# Designing a minibinder for UPF0297 protein Moth_1643

Target sequence: MPGDMQETMMFKVEKEEKVRVRDVLTEVQAALTEKGYDPINQLIGYLLSGDPAYITSHKGARNLIRRVERDEILAELLKSYLA

Starting binder: PSELKKRFVKVGAKFLRLFNPKMSEEDAREEAQSYAEEFFESDEEMEKFASDLENMSEEDMREIIKEIKEEHGSDLLPARVLKLARKLIEKRQQ

Backbone model:
Amino acid sequence: MPGDMQETMMFKVEKEEKVRVRDVLTEVQAALTEKGYDPINQLIGYLLSGDPAYITSHKGARNLIRRVERDEILAELLKSYLA
Amino acid sequence: PSELKKRFVKVGAKFLRLFNPKMSEEDAREEAQSYAEEFFESDEEMEKFASDLENMSEEDMREIIKEIKEEHGSDLLPARVLKLARKLIEKRQQ
């Protein structure tokens, strides 16, 4: 019975490069803040338009946010808020 | 090619610093470089925008900047500044 947890995680395929929305938003927020922008305003612009120009290139944040779909971001935010 | 990208970075950085005079020359070049790498679909698009900027006086650039700031404010990432500038320049050519 020891060791089943690692095998179970492997079968859920969470290691297939799935990027968690929370981690993406945390890193994007930090990168935007470091460059002196309001992360909320910029993320709103991105979510409404789909234009990655709202996201800084600093620390790869623009490429990072492209790894999640906008509807995945919105769904996660709504689930968190309505929980 | 690399020479076209250098042309664009020079004029793009100049535009960015007119928009935000507190931006360092190094930061403006880095942001223009990033834009050149990510937001053109072809070298032809890059050459046209670079040529349009090269042919503008500082007065022309400041008119575009004023319009951007009036409609969108001053707190814009550099990539948005360049994208909006391109759109307005193209609009004025029609």
């Amino acid at each position: 019975m020891p060791g089943d947890m690692q095998e179970t995680m492997m079968f859920k395929v969470e290691k297939e490069e799935k990027v968690r929305v929370r981690d993406v938003l945390t890193e994007v927020q930090a990168a935007l803040t470091e460059k002196g922008y309001d992360p909320i305003n910029q993320l709103i612009g991105y979510l409404l338009s789909g234009d990655p120009a709202y996201i800084t290139s600093h620390k790869g944040a623009r490429n990072l946010i492209r790894r999640v779909e906008r509807d995945e971001i919105l769904a996660e935010l709504l689930k968190s808020y309505l929980a | 090619p690399s020479e076209l990208k250098k042309r664009f970075v020079k004029v793009g950085a100049k535009f960015l610093r007119l928009f935000n005079p507190k931006m360092s020359e190094e930061d403006a070049r880095e942001e223009a470089q990033s834009y050149a790498e990510e937001f053109f679909e072809s070298d032809e698009e890059m050459e046209k925008f670079a040529s349009d900027l090269e042919n503008m006086s500082e007065e022309d650039m400041r008119e575009i900047i004023k319009e951007i700031k009036e409609e969108h404010g001053s707190d814009l990432l550099p990539a948005r500044v360049l994208k909006l500038a391109r759109k307005l320049i193209e609009k004025r050519q029609q």

All structures and binding effects described here are computed predictions, not laboratory measurements.

## E38R + F39H + D75S + L77Y

Q: Is my colleague right that this variant is predicted to bind more poorly than the starting design?

A: Yes, far more poorly, and no reliable complex emerges. In the starting binder, Glu38 on helix 2 forms salt bridges with target Arg62 and Arg66, which an arginine would probably repel. Two hydrophobic loop residues also become more polar: Phe39, which rests on target Pro52, Ala53 and Arg62, and Leu77, which nestles among target Leu32, Tyr37, Gln42, Tyr54, Ile55 and Thr56. Loop residue Asp75 only grazes the target.

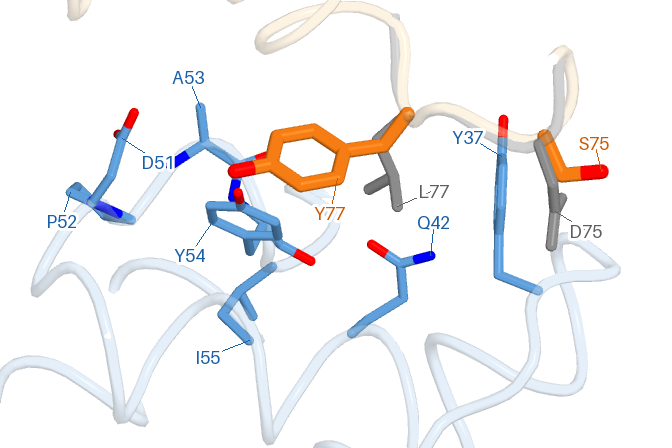
L77Y and D75S laid onto the earlier pose near target Tyr37, Gln42 and Tyr54, with old side chains gray, new ones orange and target residues blue. Here and below, any dashes link polar atoms that lie close in one sampled model; some don't hold up in repeat predictions, and the text doesn't count them.

## E38N + I65L + L77M + R80H

Q: Is predicted binding worse or better with these mutations?

A: Much worse, with no dependable pose. Binder Asn38 lacks the charge that paired with the target's arginines, and Met77 trades a branched side chain for a more flexible one. Histidine probably cannot mimic Arg80 on helix 5, which lies against target Ala53 and hydrogen-bonds to target Tyr54. Binder Ile65, on helix 4, had no lasting contact.

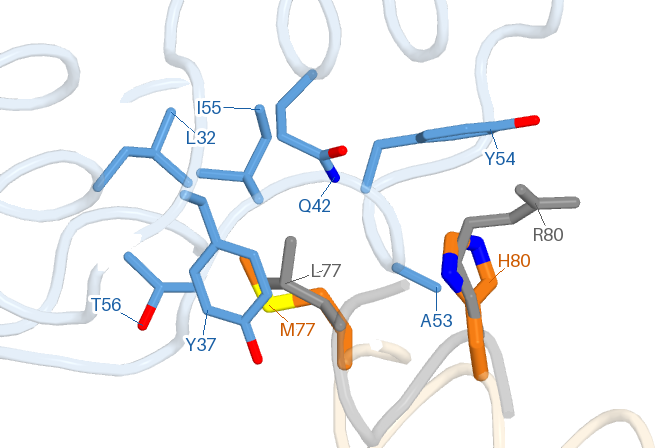
L77M and R80H beside target Tyr37, Ala53 and Tyr54.

## D75E + L76F

Q: Does this variant retain less predicted affinity than the best design so far?

A: Yes, it retains less. Both loop positions had only brushed the target. Now binder Glu75 makes a backbone hydrogen bond with target Gln42, Phe76 leans on target Tyr54, and Arg80 gains a salt bridge to target Asp51. These added contacts do not explain the decline.

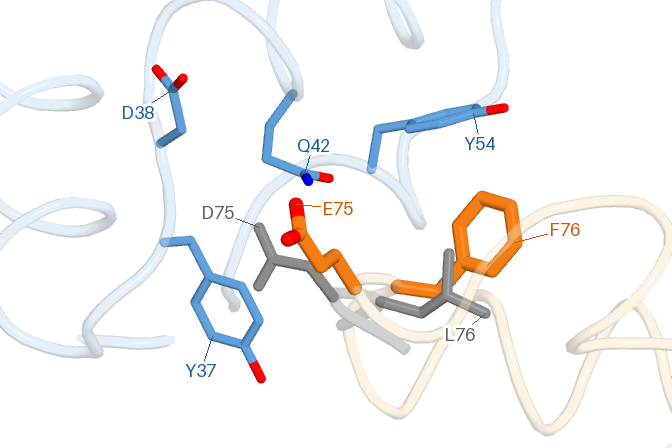
D75E and L76F near target Tyr37, Gln42 and Tyr54.

## F39Y + L77E

Q: I'm curious: does this pair leave the target more firmly bound in the model?

A: No, far less firmly, and the binder's placement is uncertain. Glu77 puts a charge where leucine met a largely nonpolar patch of the target, which is likely costly. Tyr39 adds a hydroxyl to the ring beside target Pro52 and Ala53, and may share the blame.

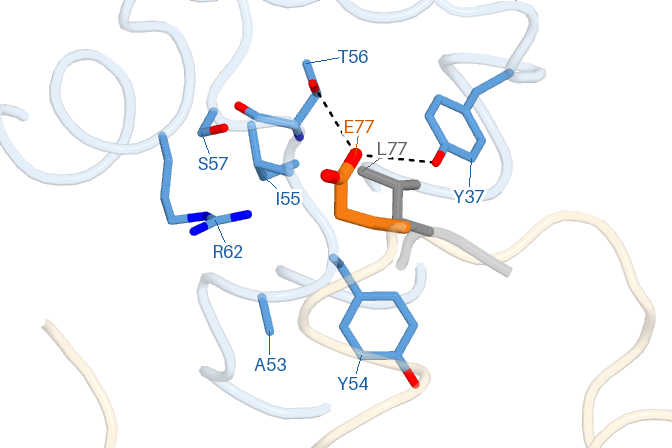
L77E beside target Tyr37, Tyr54 and Ile55.

## D27L + L76F + L77K + K83A

Q: Relative to the best design so far, would these mutations be expected to raise or lower binding?

A: Lower it sharply, leaving no credible pose. A positive charge at binder position 77 plausibly suits the nonpolar patch no better than a negative one. Ala83, on helix 5, also removes a salt bridge to target Asp51, though its effect cannot be separated. Binder Asp27, on helix 2, and Leu76 only skimmed target Lys35 and Tyr37, respectively.

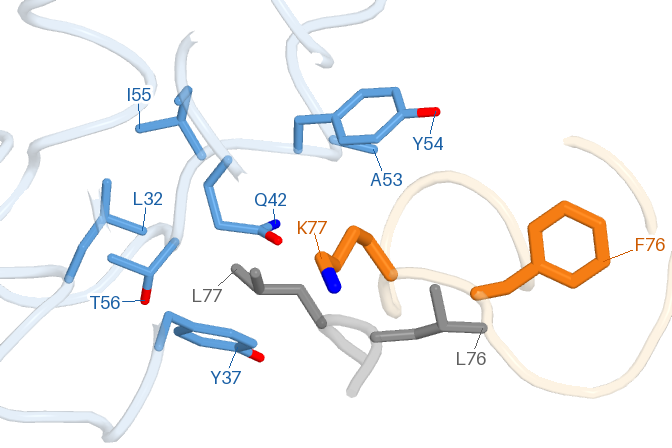
L77K and L76F near target Leu32, Tyr37 and Tyr54.

## D27A + D75E + A79M + R80K

Q: A colleague expects weaker predicted binding from this variant. Do you agree?

A: Yes, much weaker, with no settled complex. Binder Ala79 on helix 5 sits against target Ala53, where methionine may not fit. Lys80 keeps the charge but loses arginine's flat, hydrogen-bonding tip next to target Tyr54. Positions 27 and 75 were peripheral.

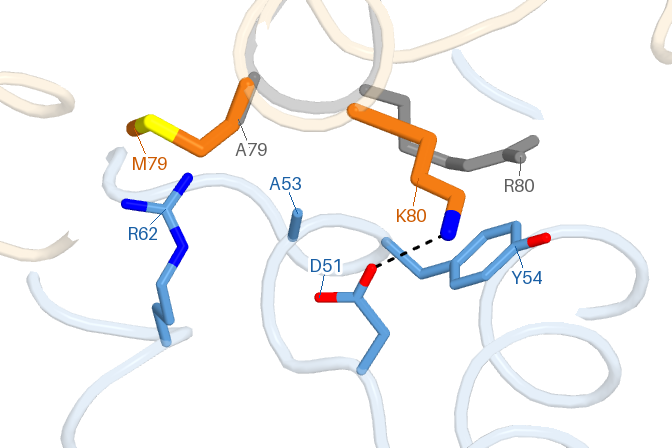
R80K and A79M beside target Asp51, Ala53 and Tyr54.

## E31Q + R80Y

Q: Does modelled binding get worse or better with this pair?

A: Far worse, and the pose is unreliable. Binder Glu31 on helix 2 only grazed target Lys35 and Ser57, so suspicion falls on Tyr80. A rigid ring probably cannot reproduce arginine's fit along target Ala53 and Tyr54.

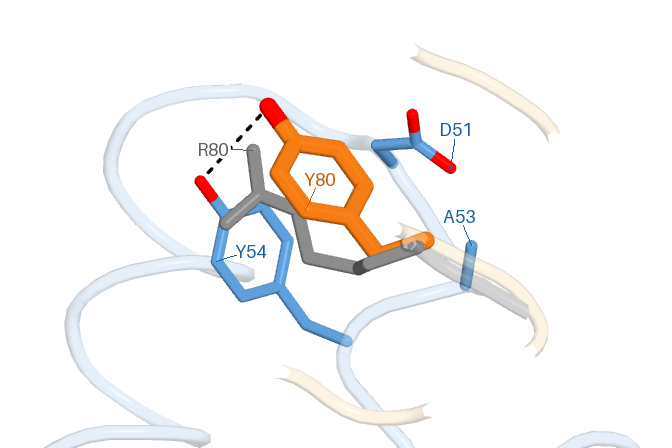
R80Y beside target Asp51, Ala53 and Tyr54.

## S34A + E38D

Q: Does this variant hold less computed affinity than the best design so far?

A: No, it holds more, and both mutations are carried forward. On helix 2, Ala34 gives up serine's hydrogen bonds to target Ser57 and Arg62. The shorter Asp38 keeps the salt bridge to target Arg62 but loses the one to Arg66. The contacts do not explain the gain, although alanine's preference for helices might contribute.

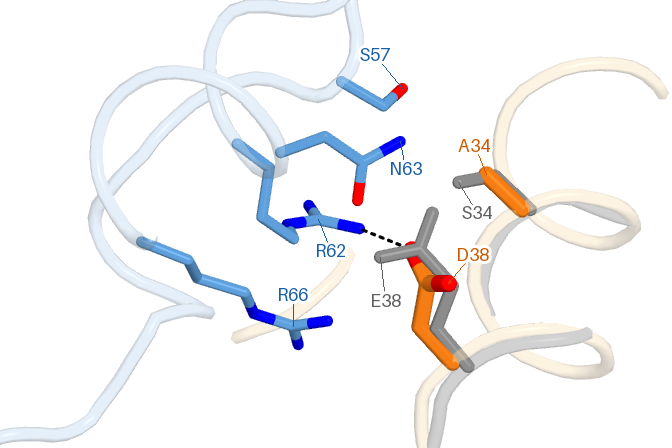
E38D and S34A near target Ser57, Arg62 and Arg66.

## D27E + E31S + D38S + L76F

Q: Would this set bind the target more firmly, in the prediction, than the new best design?

A: No, far less firmly, with no trustworthy pose. Binder Ser38 cannot form a salt bridge with target Arg62, a likely cause. Positions 27, 31 and 76 made little or no contact, but Phe76 has appeared in other losing variants and may contribute.

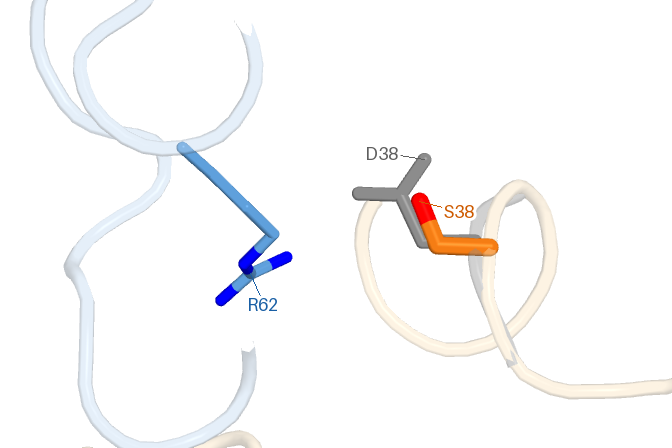
D38S laid onto the earlier pose beside target Arg62.

## L76N + R80I

Q: Would these mutations be expected to raise or lower binding?

A: Lower it greatly. Binder Asn76 now rests on target Tyr37 and hydrogen-bonds to the backbone of Gly36, while Asp27 gains a salt bridge to target Lys35. Ile80 touches target Asp51, Ala53 and Tyr54, making a backbone hydrogen bond with Ala53. However, target Tyr54 loses both its hydrogen bond from Arg80 and its packing with binder Leu77, which may outweigh those gains.

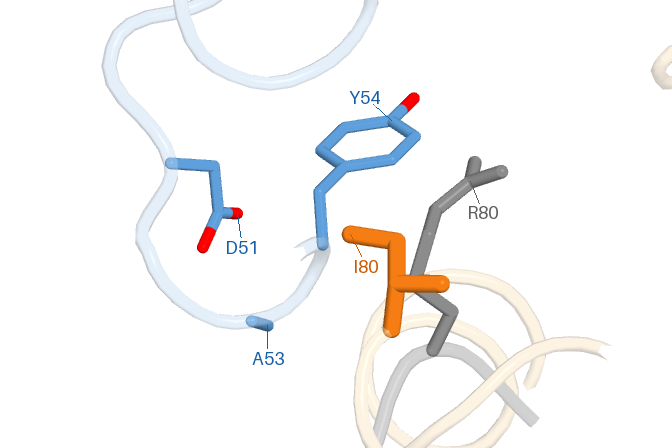
R80I beside target Asp51, Ala53 and Tyr54.

## I65V + D75N

Q: Is it true, as my colleague thinks, that predicted binding is poorer with this pair?

A: No, it is comparable, and neither mutation is kept. Binder position 65 still has no lasting contact. Asn75 brushes target Tyr37 as aspartate did, losing only a faint touch on Gln42.

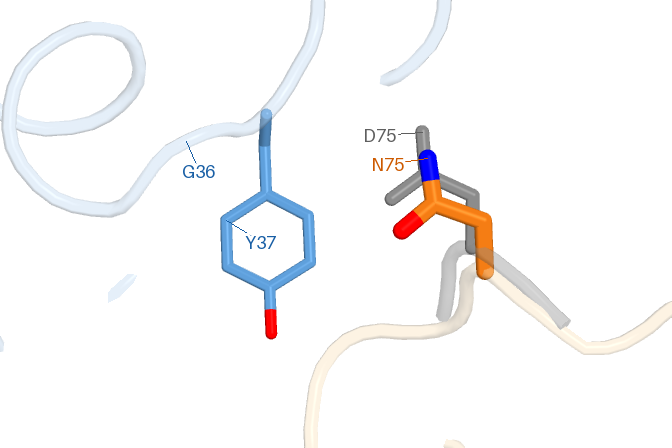
D75N near target Gly36 and Tyr37.

## D27I + F39E

Q: Is computed binding worse or better here?

A: Much worse, with no convincing complex. Binder Asp27 had no stable contact in the best design so far, making Glu39 the likelier cause. It replaces the ring covering target Pro52 and Ala53 with a charge, close to the target's acidic Asp51.

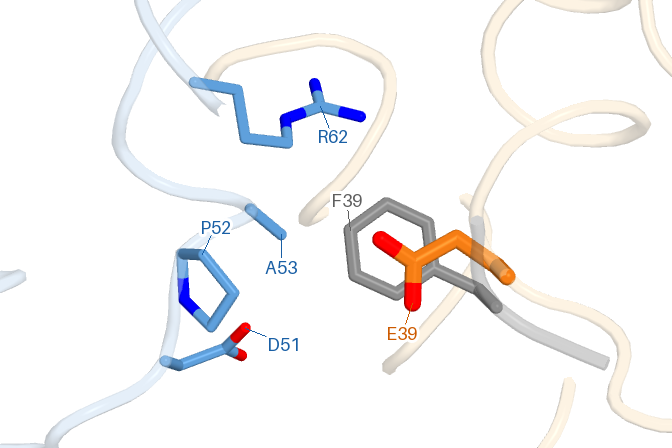
F39E beside target Asp51, Pro52, Ala53 and Arg62.

## F39A + A79L + R80L + K83E

Q: Does this variant retain less predicted affinity than the best design so far?

A: Yes, far less, and its pose is uncertain. All four binder positions touched target Ala53. Ala39 probably leaves a gap, while Leu79 may crowd the site. Leu80 cannot make arginine's hydrogen bond to target Tyr54, and Glu83 faces a like charge on target Asp51.

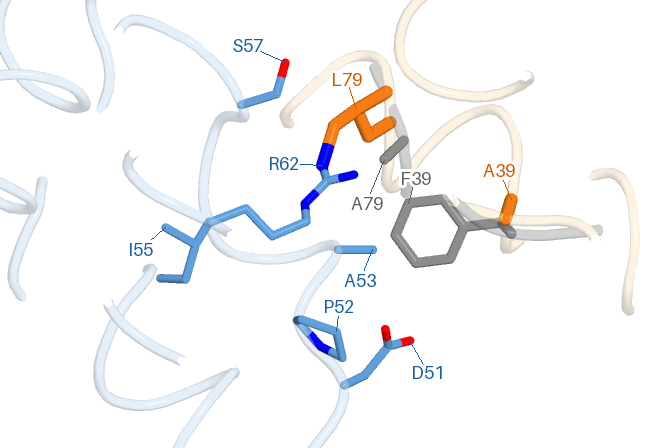
F39A and A79L around target Pro52, Ala53 and Arg62.

## Q33E + D75R + L77D + R80H

Q: I'd value your insight: is the target held more firmly in this variant's model?

A: No, much less firmly, with no reliable placement. Binder Asp77 brings charge to the nonpolar patch and His80 shortens the reach toward target Tyr54, probably disrupting both contacts. Binder Gln33, on helix 2, and Asp75 had little or no contact to lose.

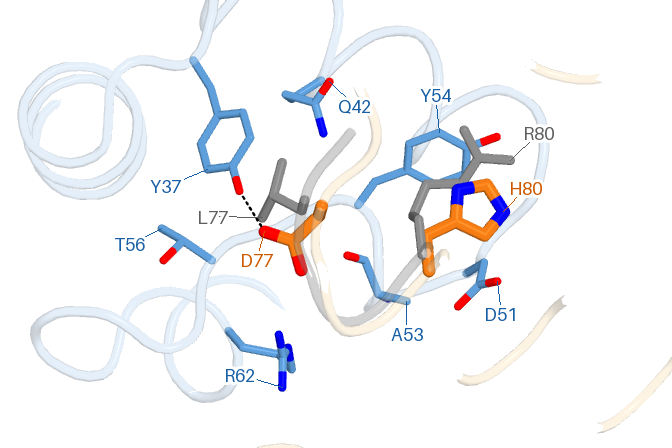
L77D and R80H near target Tyr37, Ala53 and Tyr54.

## F39I + D75F

Q: Should we expect this pair to raise or lower binding?

A: Lower it, most likely. Binder Ile39 still meets target Pro52, Ala53 and Arg62, and Phe75 settles against target Gly36 and Tyr37. Binder Asp38 gains a backbone hydrogen bond with target Arg66 and Arg80 a salt bridge to target Asp51, while Leu77 loses target Leu32. The contacts give no clear cause, though isoleucine may cover the site less well than a ring.

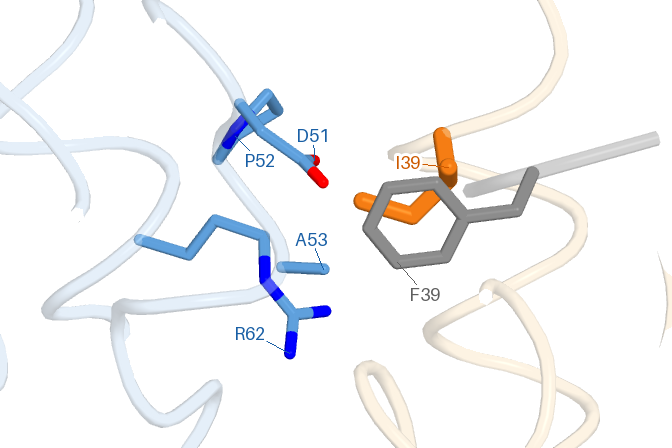
F39I beside target Pro52, Ala53 and Arg62.

## N20D + S74T + D75N + K83G

Q: My colleague thinks this variant binds more poorly in the prediction. Is that so?

A: No, it is predicted to bind more strongly, and all four mutations are kept. Binder Asn75 now packs against target Tyr37, while loop positions 20 and 74 still make no lasting contact. Gly83 gives up lysine's contacts with target Asp51 and Ala53, salt bridge included, and Leu77 loses target Leu32. D75N brought no gain alongside I65V, so no single mutation can take the credit.

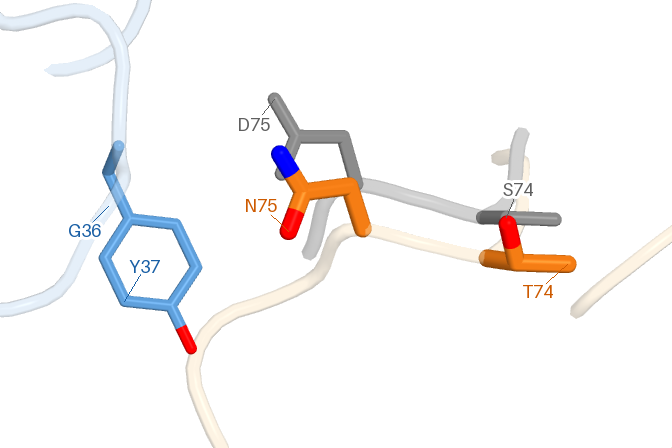
D75N and S74T near target Gly36 and Tyr37.

## What the predictions favor

The best design overall carries N20D + S34A + E38D + S74T + D75N + K83G. It is predicted to bind far better than the start, with a confidently modelled interface.

Final binder: PSELKKRFVKVGAKFLRLFDPKMSEEDAREEAQAYAEDFFESDEEMEKFASDLENMSEEDMREIIKEIKEEHGTNLLPARVLGLARKLIEKRQQ

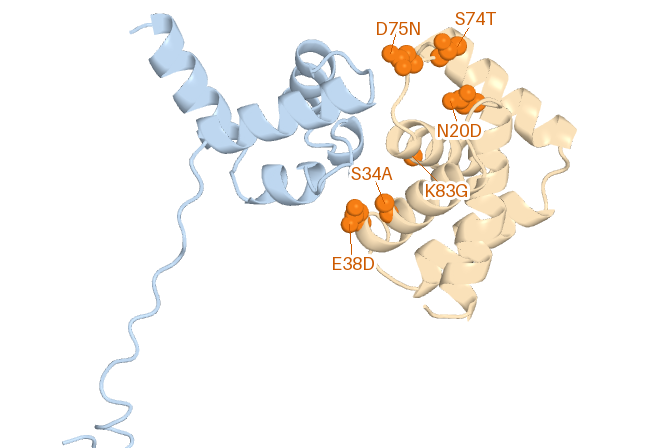
The whole final complex, with the target pale blue, the binder pale orange and side chains that differ from the start as orange spheres.

The predictions favor a branched hydrophobic leucine at binder position 77, against target Tyr37, Gln42, Tyr54, Ile55 and Thr56, and a phenylalanine at 39, over target Pro52, Ala53 and Arg62. They favor a small alanine at 79 against target Ala53, an arginine at 80 to hydrogen-bond with target Tyr54, and a short acid at 38 to pair with target Arg62. At the edge, a neutral asparagine at 75 can rest on target Tyr37, while the polar contacts of binder Ser34 and Lys83 appear dispensable.

They disfavor charge at 39 or 77, bulk at 79, loss of the acid at 38, and replacing Leu76, Leu77 or Arg80, even with similar residues. Every mutation came with others, so these preferences are inferences, and extra contacts alone did not ensure better predicted binding.